The target is methylated-DNA--[protein]-cysteine S-methyltransferase from a Latescibacteria bacterium.

Target sequence: MRAECRFVLHTPFGRVEVLWEGERILEVKLGPFASGDGVRLEEDHGFPYAELFLGYFRGEGVDLTELPIADEGHTEFRRRVWRAARNIPYGNVTTYGQVARTIGAPKAARAVGAALARNPFPLVVPCHRVVGAGGKLIGFGAGLEWKEALLELETGKVAMIR

Starting minibinder sequence: MLVKRYDFSDDDYPLTAEEIKDLVLDFFGESAREKVDELELEDILSEDIYVVEINGHTVVFENNKGRVIEIMIFDNDDPDYE

Modelled complex:
């Protein structure tokens, strides 16, 4: 049985920490939002996807959504929401209502929002790509500043009005 | 917006139909009794998520392994989720 490992990088938006084991990501943590320069490794410990995370934050168009995650301890509803979010292409957005419709629960857009807010795998499950009507930024587990920053990174445009 | 959450995911035993109805009624008060009395546990547990509107709120039951594990109550004043 393999031991839990850490991968830590500094990004232009704050620290990012990934807990991983073997080939699977156990958790992604976005630290407090803070402006910084560039992308810099702090801890690696042989993380198999380190170059993908570095490339993502350097704005190289890297999509992290195919990386393996350890999600089996979560409810079926939450996993269905997160799986639907993983299908949103890099640089694109969809709405909470559309995610709800995609998973066959059209009345559950608010519950979709709650499931996305407690996403333990931000970036890999790209909950920042789910927005409100008219592109409004409603919520994000690490705060709306992170959500704006990630959307700007992916689109090259100023974040949509909150 | 989310205005109330009840989390039962760590409870030893599933809630009964009466306990569920009492929680929802306690939040809304007697004005909601007719709507709360219409709730049936069989319907609530029919899917992994069950959604009903009560008194201008969206009430969400999240289920896992045949039991209600969470109830969330949302104020319907924010249409941006559409």
């Amino acid at each position: 049985m393999r031991a839990e490992c850490r991968f830590v990088l500094h990004t232009p938006f704050g620290r990012v920490e990934v807990l991983w084991e073997g080939e699977r990501i156990l958790e992604v943590k976005l630290g407090p939002f803070a402006s910084g320069d560039g992308v810099r490794l702090e801890e690696d410990h042989g993380f198999p996807y380190a170059e993908l995370f570095l490339g993502y934050f350097r704005g190289e168009g890297v999509d992290l959504t195919e990386l393996p995650i350890a999600d089996e301890g979560h409810t079926e509803f939450r996993r269905r929401v997160w799986r639907a979010a993983r299908n949103i292409p890099y640089g694109n957005v969809t709405t909470y209502g559309q995610v709800a419709r995609t998973i066959g629960a059209p009345k559950a857009a608010r519950a979709v929002g709650a499931a996305l807010a407690r996403n333990p795998f931000p970036l890999v499950v790209p909950c920042h790509r789910v927005v409100g009507a008219g592109g409004k930024l409603i919520g994000f587990g690490a705060g709306l500043e992170w959500k704006e920053a990630l959307l700007e990174l992916e689109t090259g445009k100023v974040a949509m009005i909150r | 917006m989310l205005v109330k959450r009840y989390d039962f995911s760590d409870d030893d035993y599933p809630l009964t139909a009466e306990e569920i109805k009492d929680l929802v009624l306690d939040f809304f008060g007697e004005s909601a009794r007719e709507k709360v009395d219409e709730l049936e546990l069989e319907d609530i547990l029919s899917e992994d998520i069950y959604v009903v509107e009560i008194n201008g709120h969206t009430v969400v039951f999240e289920n896992n392994k045949g039991r209600v594990i969470e109830i969330m109550i949302f104020d319907n004043d924010d249409p941006d989720y559409e």

All structures, and all judgements of whether a swap strengthens, weakens or preserves binding, are computed rather than measured.

The first variant carries Thr58Ser+Asp80Tyr. Binder Thr58, in strand 3, grazes target Arg110, while the loop residue Asp80 lies against target Lys136 and Ile138, forming a salt bridge with the lysine. Put simply, the pair is predicted to make the binder stick more tightly. Tyr80 gives up the salt bridge but keeps the packing and a backbone hydrogen bond to target Ala133, and binder Ile49 and Asn76 gain contacts with target Ala108 and Arg110, respectively. An aromatic ring may suit these largely aliphatic neighbours, although neither swap is tested alone. Both enter the running best.

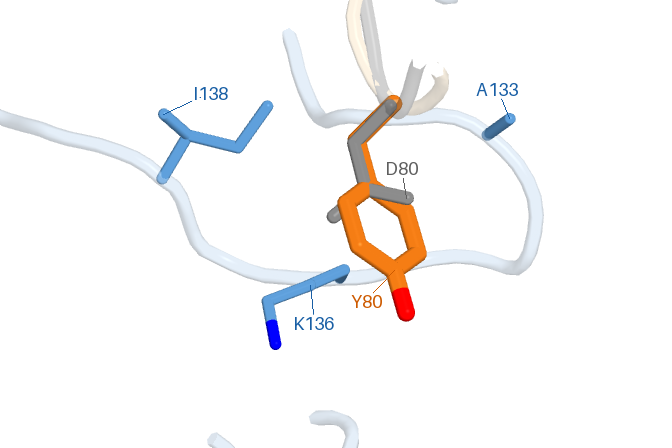
Asp80Tyr beside target Ala133, Lys136 and Ile138, with the old side chain gray, the new one orange and target residues blue. The close-ups each come from a single predicted structure, whose polar contacts are dashed; the discussion ignores those that don't recur across predictions.

Glu62Asp+Tyr81Arg alters two well-connected residues. Glu62, in binder strand 3, touches target Thr75 and Phe77 and forms salt bridges with Arg78 and Arg118; the binder's loop residue Tyr81 rests against target Tyr96, Ala109, Arg110 and Ile138. Given these swaps, the variant is expected to fall far short of the running best in binding. Asp62 no longer reaches target Arg118, and Arg81 merely brushes target Ala133. Both the shorter acid and the missing ring probably contribute.

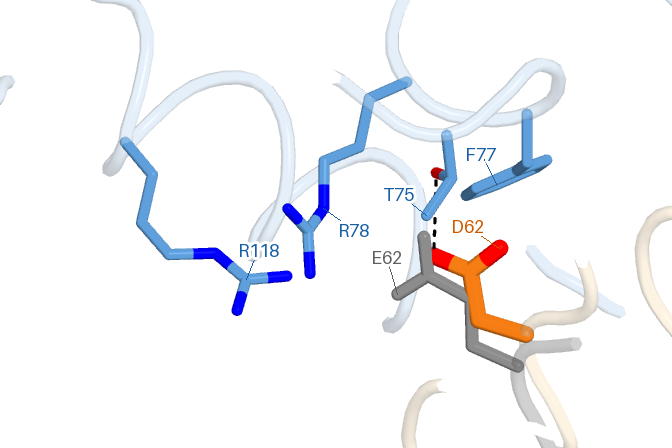
Glu62Asp with target Thr75, Phe77, Arg78 and Arg118.

Glu62Asn+Met72Gln replaces the same glutamate along with a strand 4 methionine that covers target Ala114. Due to these swaps, the modelled interaction is severely undermined. No reliable binding arrangement emerges, so new contacts cannot be read, but losing the charge that faces two target arginines is a plausible cause.

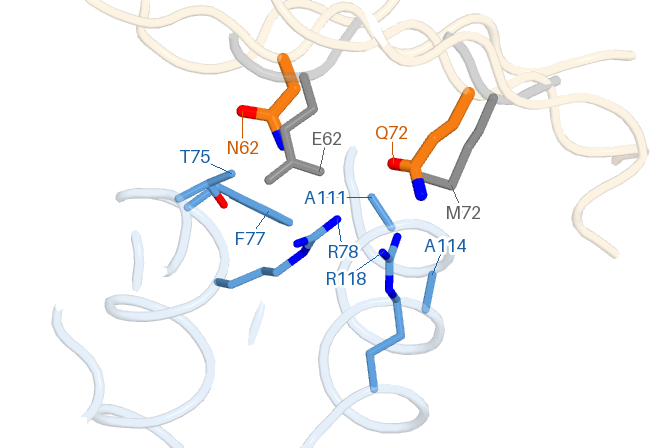
Glu62Asn+Met72Gln with target Thr75, Phe77, Arg78, Ala111, Ala114 and Arg118.

Asp48Ile+Glu82Leu makes two binder loop residues hydrophobic. Asp48 hydrogen-bonds to the backbone of target Phe77 and pairs with target Arg80, whereas Glu82 only skims target Thr95, Gly97 and Arg101. For this variant, the predicted affinity declines. Ile48 lies against target Glu76, Phe77 and Arg80 but can make neither polar bond, and Leu82 stays peripheral. The new packing may not repay the loss.

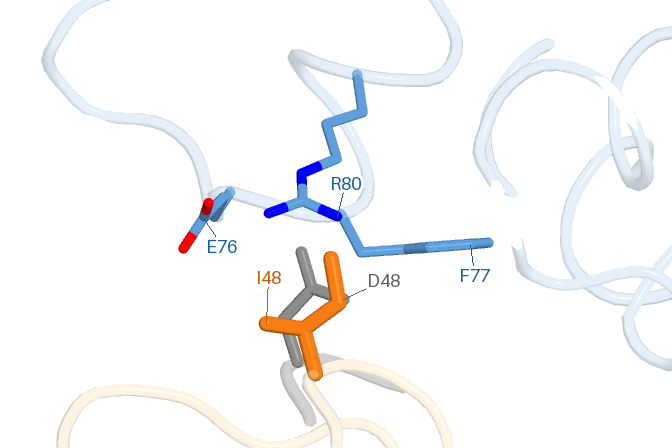
Asp48Ile beside target Glu76, Phe77 and Arg80.

Phe74Gln+Asp78Tyr changes a strand 4 ring lying on target Arg110 and Ala111, and a loop residue whose backbone hydrogen-bonds to that arginine. In short, the binder is predicted to stick far less tightly. It cannot be placed on the target with confidence. Loss of the ring's broad nonpolar surface may be responsible, though the bulky tyrosine could also interfere.

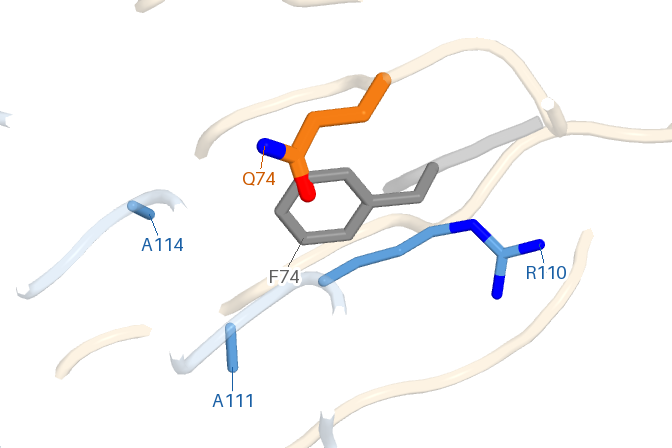
Phe74Gln with target Arg110, Ala111 and Ala114.

Glu62Met+Asp78Thr replaces the binder's partner for target Arg78 and Arg118, together with the loop aspartate bonded to target Arg110. Given this pair, binding is expected to fall well below that of the running best. No trustworthy complex results. Methionine offers length without charge, which suggests that filling the space is insufficient, although the threonine may share the blame.

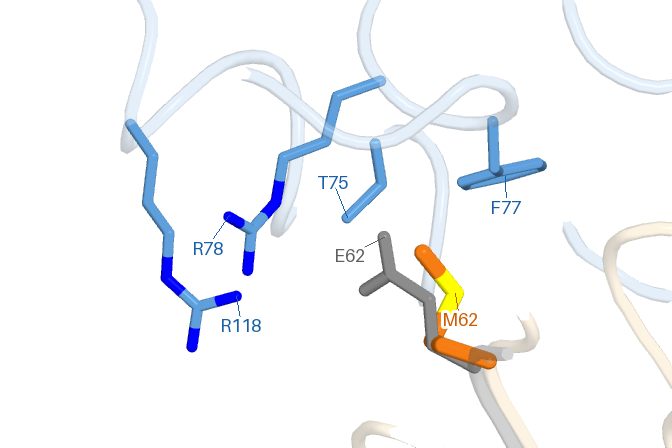
Glu62Met with target Thr75, Phe77, Arg78 and Arg118.

Glu62Met+Tyr80Arg combines the same methionine with a swap of the binder tyrosine that rests on target Lys136 and Ile138. Owing to these swaps, the computed interaction is greatly weakened. Again the binder finds no dependable placement. Its Asp78 is intact here, which strengthens the suspicion that losing Glu62 is costly.

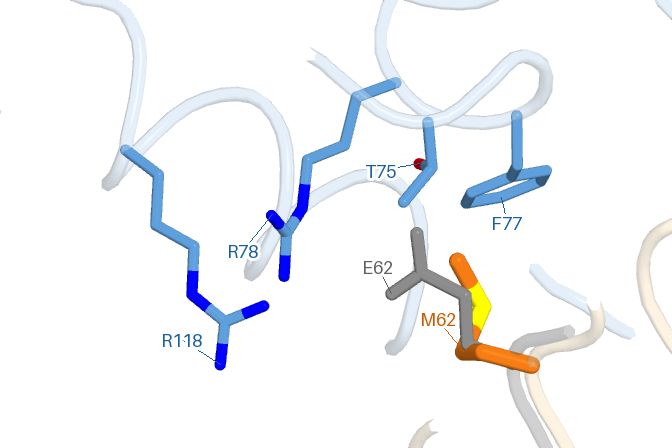
Target Thr75, Phe77, Arg78 and Arg118 around the Glu62Met swap.

Glu47Pro+Val60Ala changes a loop residue with no lasting target contact and a strand 3 valine that presses on target Ala111. For this variant, the predicted affinity improves. Pro47 also makes no steady contact and Ala60 scarcely reaches target Ala111, so the contacts do not explain the gain. Proline may stiffen the loop, or alanine may ease a tight fit. Both swaps are carried forward.

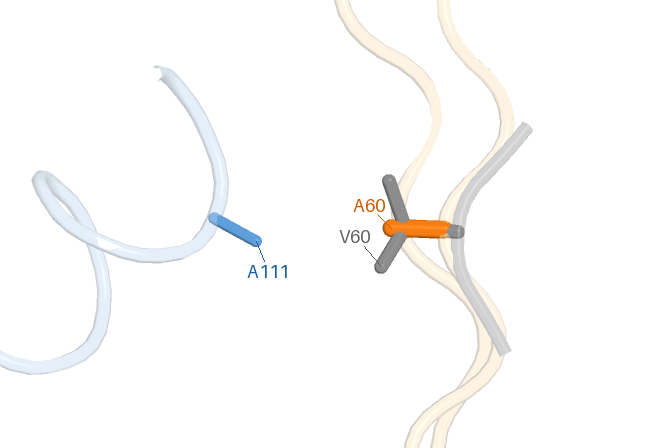
Val60Ala next to target Ala111.

Phe74Gln+Asn76Gln alters the ring over target Arg110 and Ala111 and a loop asparagine that hydrogen-bonds to the arginine. Put simply, the swaps make the modelled binder hold on far less tightly. Gln74 still meets target Arg110 but loses Ala111, and binder Gln76 drops the hydrogen bond. This patch appears to need nonpolar cover, a precisely placed amide, or both.

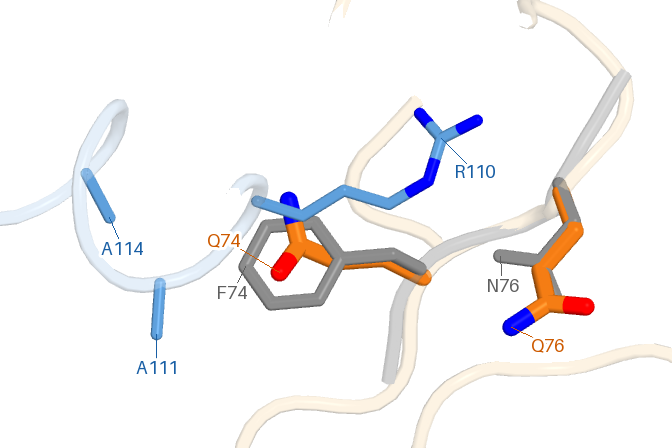
Phe74Gln+Asn76Gln with target Arg110, Ala111 and Ala114.

Asp48Arg+Asn76Glu replaces the binder's loop partners for target Arg80 and Arg110, respectively. Given these swaps, the variant is expected to bind much more weakly than the running best. Arg48 brings a positive charge close to target Arg80, Glu76 makes no steady contact, and binder Met72 leaves target Ala114. Repulsion probably compounds the loss of polar bonds.

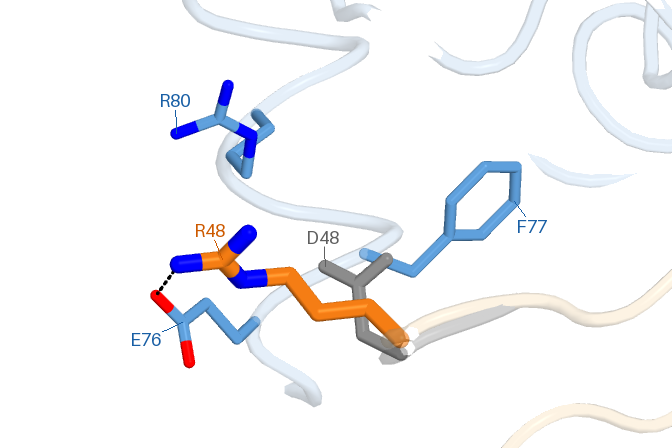
Asp48Arg beside target Glu76, Phe77 and Arg80.

Asp48Val+Asn76Glu replaces the same two arginine partners, now with a neutral residue at position 48. Due to this pair, the predicted interaction is undermined. Val48 nestles against target Glu76, Phe77 and Arg80, while binder Glu76 again disengages. The decline is milder than in the preceding variant, which differs only at position 48, as expected if arginine adds a charge penalty.

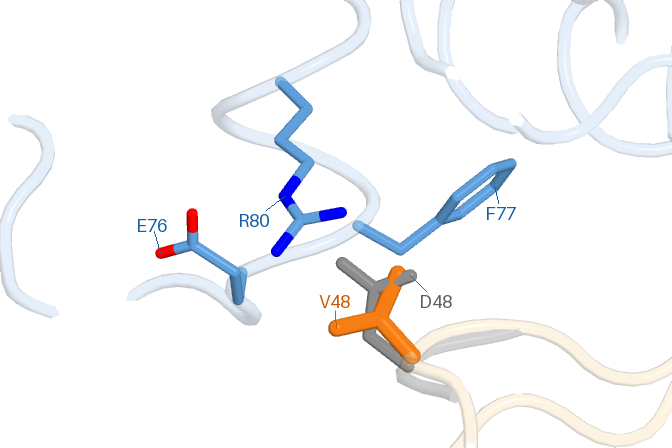
Asp48Val beside target Glu76, Phe77 and Arg80.

Asp11Lys+Asp48Pro changes a loop residue without steady target contact and the aspartate bonded to target Phe77 and Arg80. For this variant, the computed affinity improves. Pro48 touches target Glu76, Phe77 and Arg80 without polar bonds, just as isoleucine and valine do, so contacts alone do not account for the difference. Next to binder Pro47, it may hold the loop in a favourable shape, though Lys11 could also contribute. Both swaps join the running best.

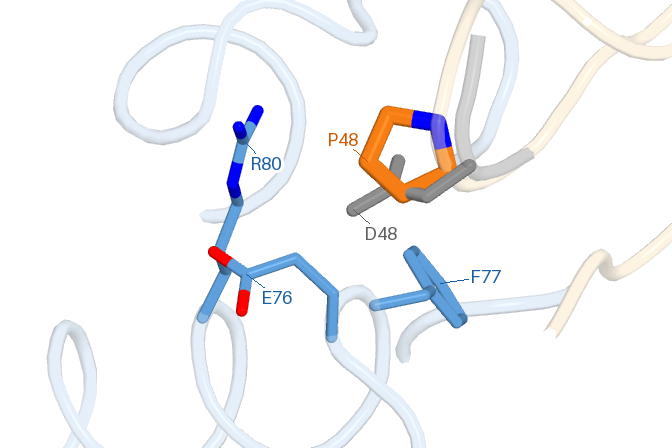
Asp48Pro beside target Glu76, Phe77 and Arg80.

Asn64Phe+Glu82Lys alters a strand 3 residue touching target Thr75 and the terminal residue, which now lies on target Ala133. In short, the binder is predicted to stick about as before. Phe64 adds contact with target His74, and Lys82 makes a backbone hydrogen bond with target Gly97. These positions seem tolerant, and neither swap is kept.

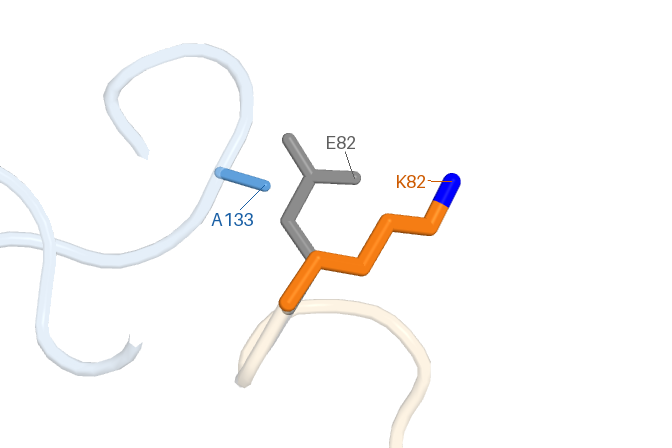
Glu82Lys near target Ala133.

Glu62Lys+Asp78Val reverses the charge facing target Arg78 and Arg118 and replaces the loop residue bonded to target Arg110. Given these swaps, the variant is expected to trail the running best in binding by a wide margin. The binder docks differently, with Lys62 grazing target Glu66 and Val78 against target Leu41 and Leu54. Repulsion from the arginines plausibly disfavours the original site.

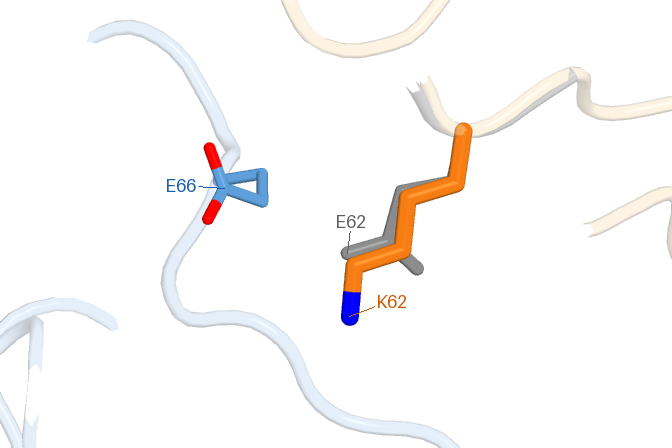
Glu62Lys near target Glu66, with the old binder laid onto the new pose.

Asn63Tyr+Asp78Phe enlarges a strand 3 residue that brushes target Thr75 and the aspartate whose backbone bonds to target Arg110. Owing to these swaps, the modelled interaction is greatly weakened. The binder shifts: Phe78 lies on target Arg110 and Gly113 without the hydrogen bond, Tyr63 has no steady partner, and Pro48 and Val51 lose contacts. The added bulk may disturb the fit.

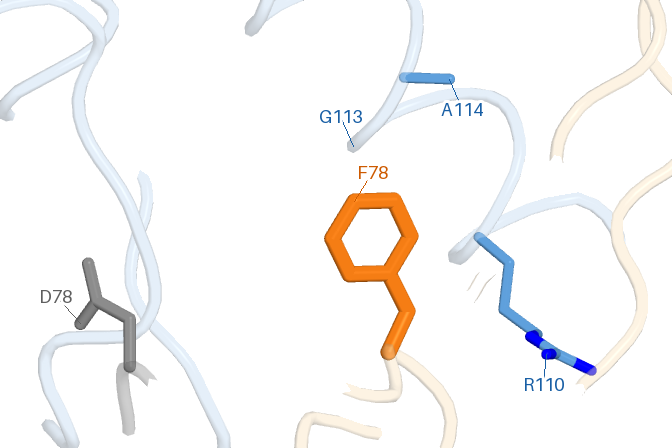
Asp78Phe with target Arg110, Gly113 and Ala114, the old binder superimposed on the new pose.

Arg5Glu+Ser58Tyr replaces a strand 1 arginine close to the like-charged target Arg118 and a strand 3 serine that grazes target Arg110. For this variant, the predicted affinity declines. Glu5 forms a salt bridge with target Arg118 and Tyr58 leans on target Arg110, but binder Met72 and Asn76 lose packing. The tyrosine may crowd its neighbours, masking any benefit of the new charge pair.

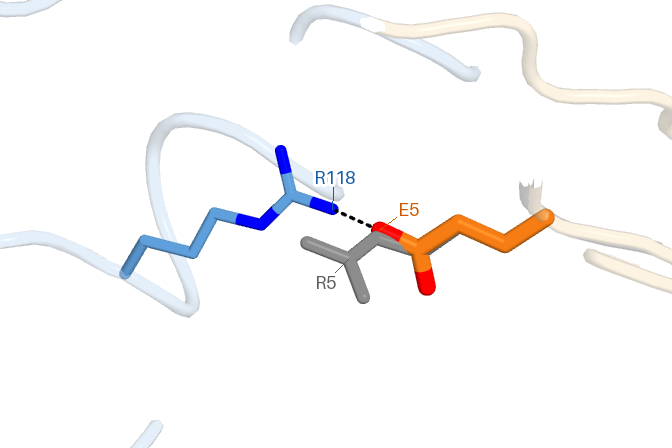
Arg5Glu facing target Arg118.

Ile69Ser+Glu82Arg changes a strand 4 residue in faint contact with target Thr75 and Arg78, and the terminal residue on target Ala133. Put simply, the binder is predicted to stick much as it did. Ser69 makes no lasting contact, while Arg82 keeps its packing and adds a backbone hydrogen bond to target Gly97. Binder Met72 slips off target Ala111 and Ala114, so small gains and losses may cancel. Neither swap is kept.

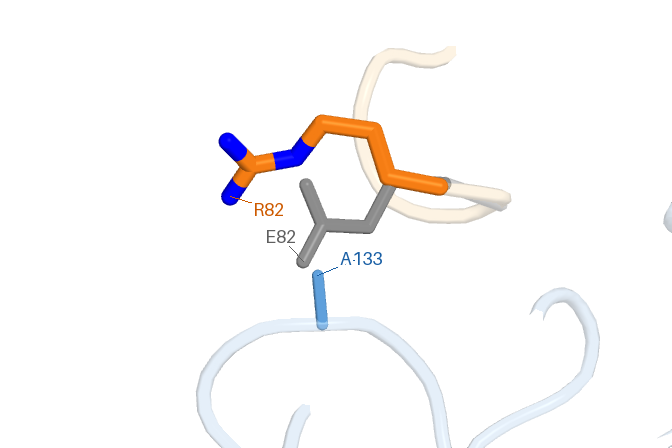
Glu82Arg near target Ala133.

The overall best design carries Asp11Lys+Glu47Pro+Asp48Pro+Thr58Ser+Val60Ala+Asp80Tyr. It is predicted to bind far better than the starting design, through a confidently modelled interface.

Final sequence: MLVKRYDFSDKDYPLTAEEIKDLVLDFFGESAREKVDELELEDILSPPIYVVEINGHSVAFENNKGRVIEIMIFDNDDPYYE

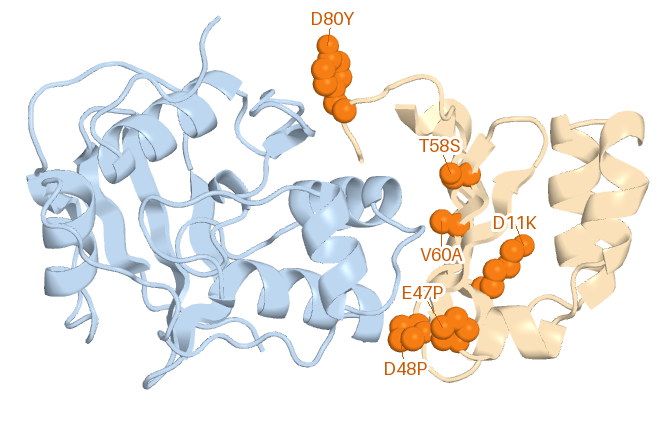
The final complex, with the target pale blue, the binder pale orange and side chains that differ from the start as orange spheres.

The predictions favour, above all, a long acidic side chain at binder position 62, which joins binder Glu70 in pairing with target Arg78 and Arg118. Every variant that replaces Glu62 fares far worse, although always alongside a second swap. Around target Arg110, they favour keeping the binder's aromatic Phe74 and Tyr81 and its hydrogen-bonding Asn76 and Asp78. The favoured combinations also include a tyrosine at binder position 80, against target Lys136 and Ile138, small residues at binder positions 58 and 60, and prolines at 47 and 48, in the loop beside target Phe77.

Binder positions 64, 69 and 82 appear permissive. The predictions disfavour positive charge facing target Arg78, Arg80 or Arg118, polar replacements for the interface rings, and added bulk near target Arg110. They also give little reason to pursue a new contact that comes at the expense of established ones.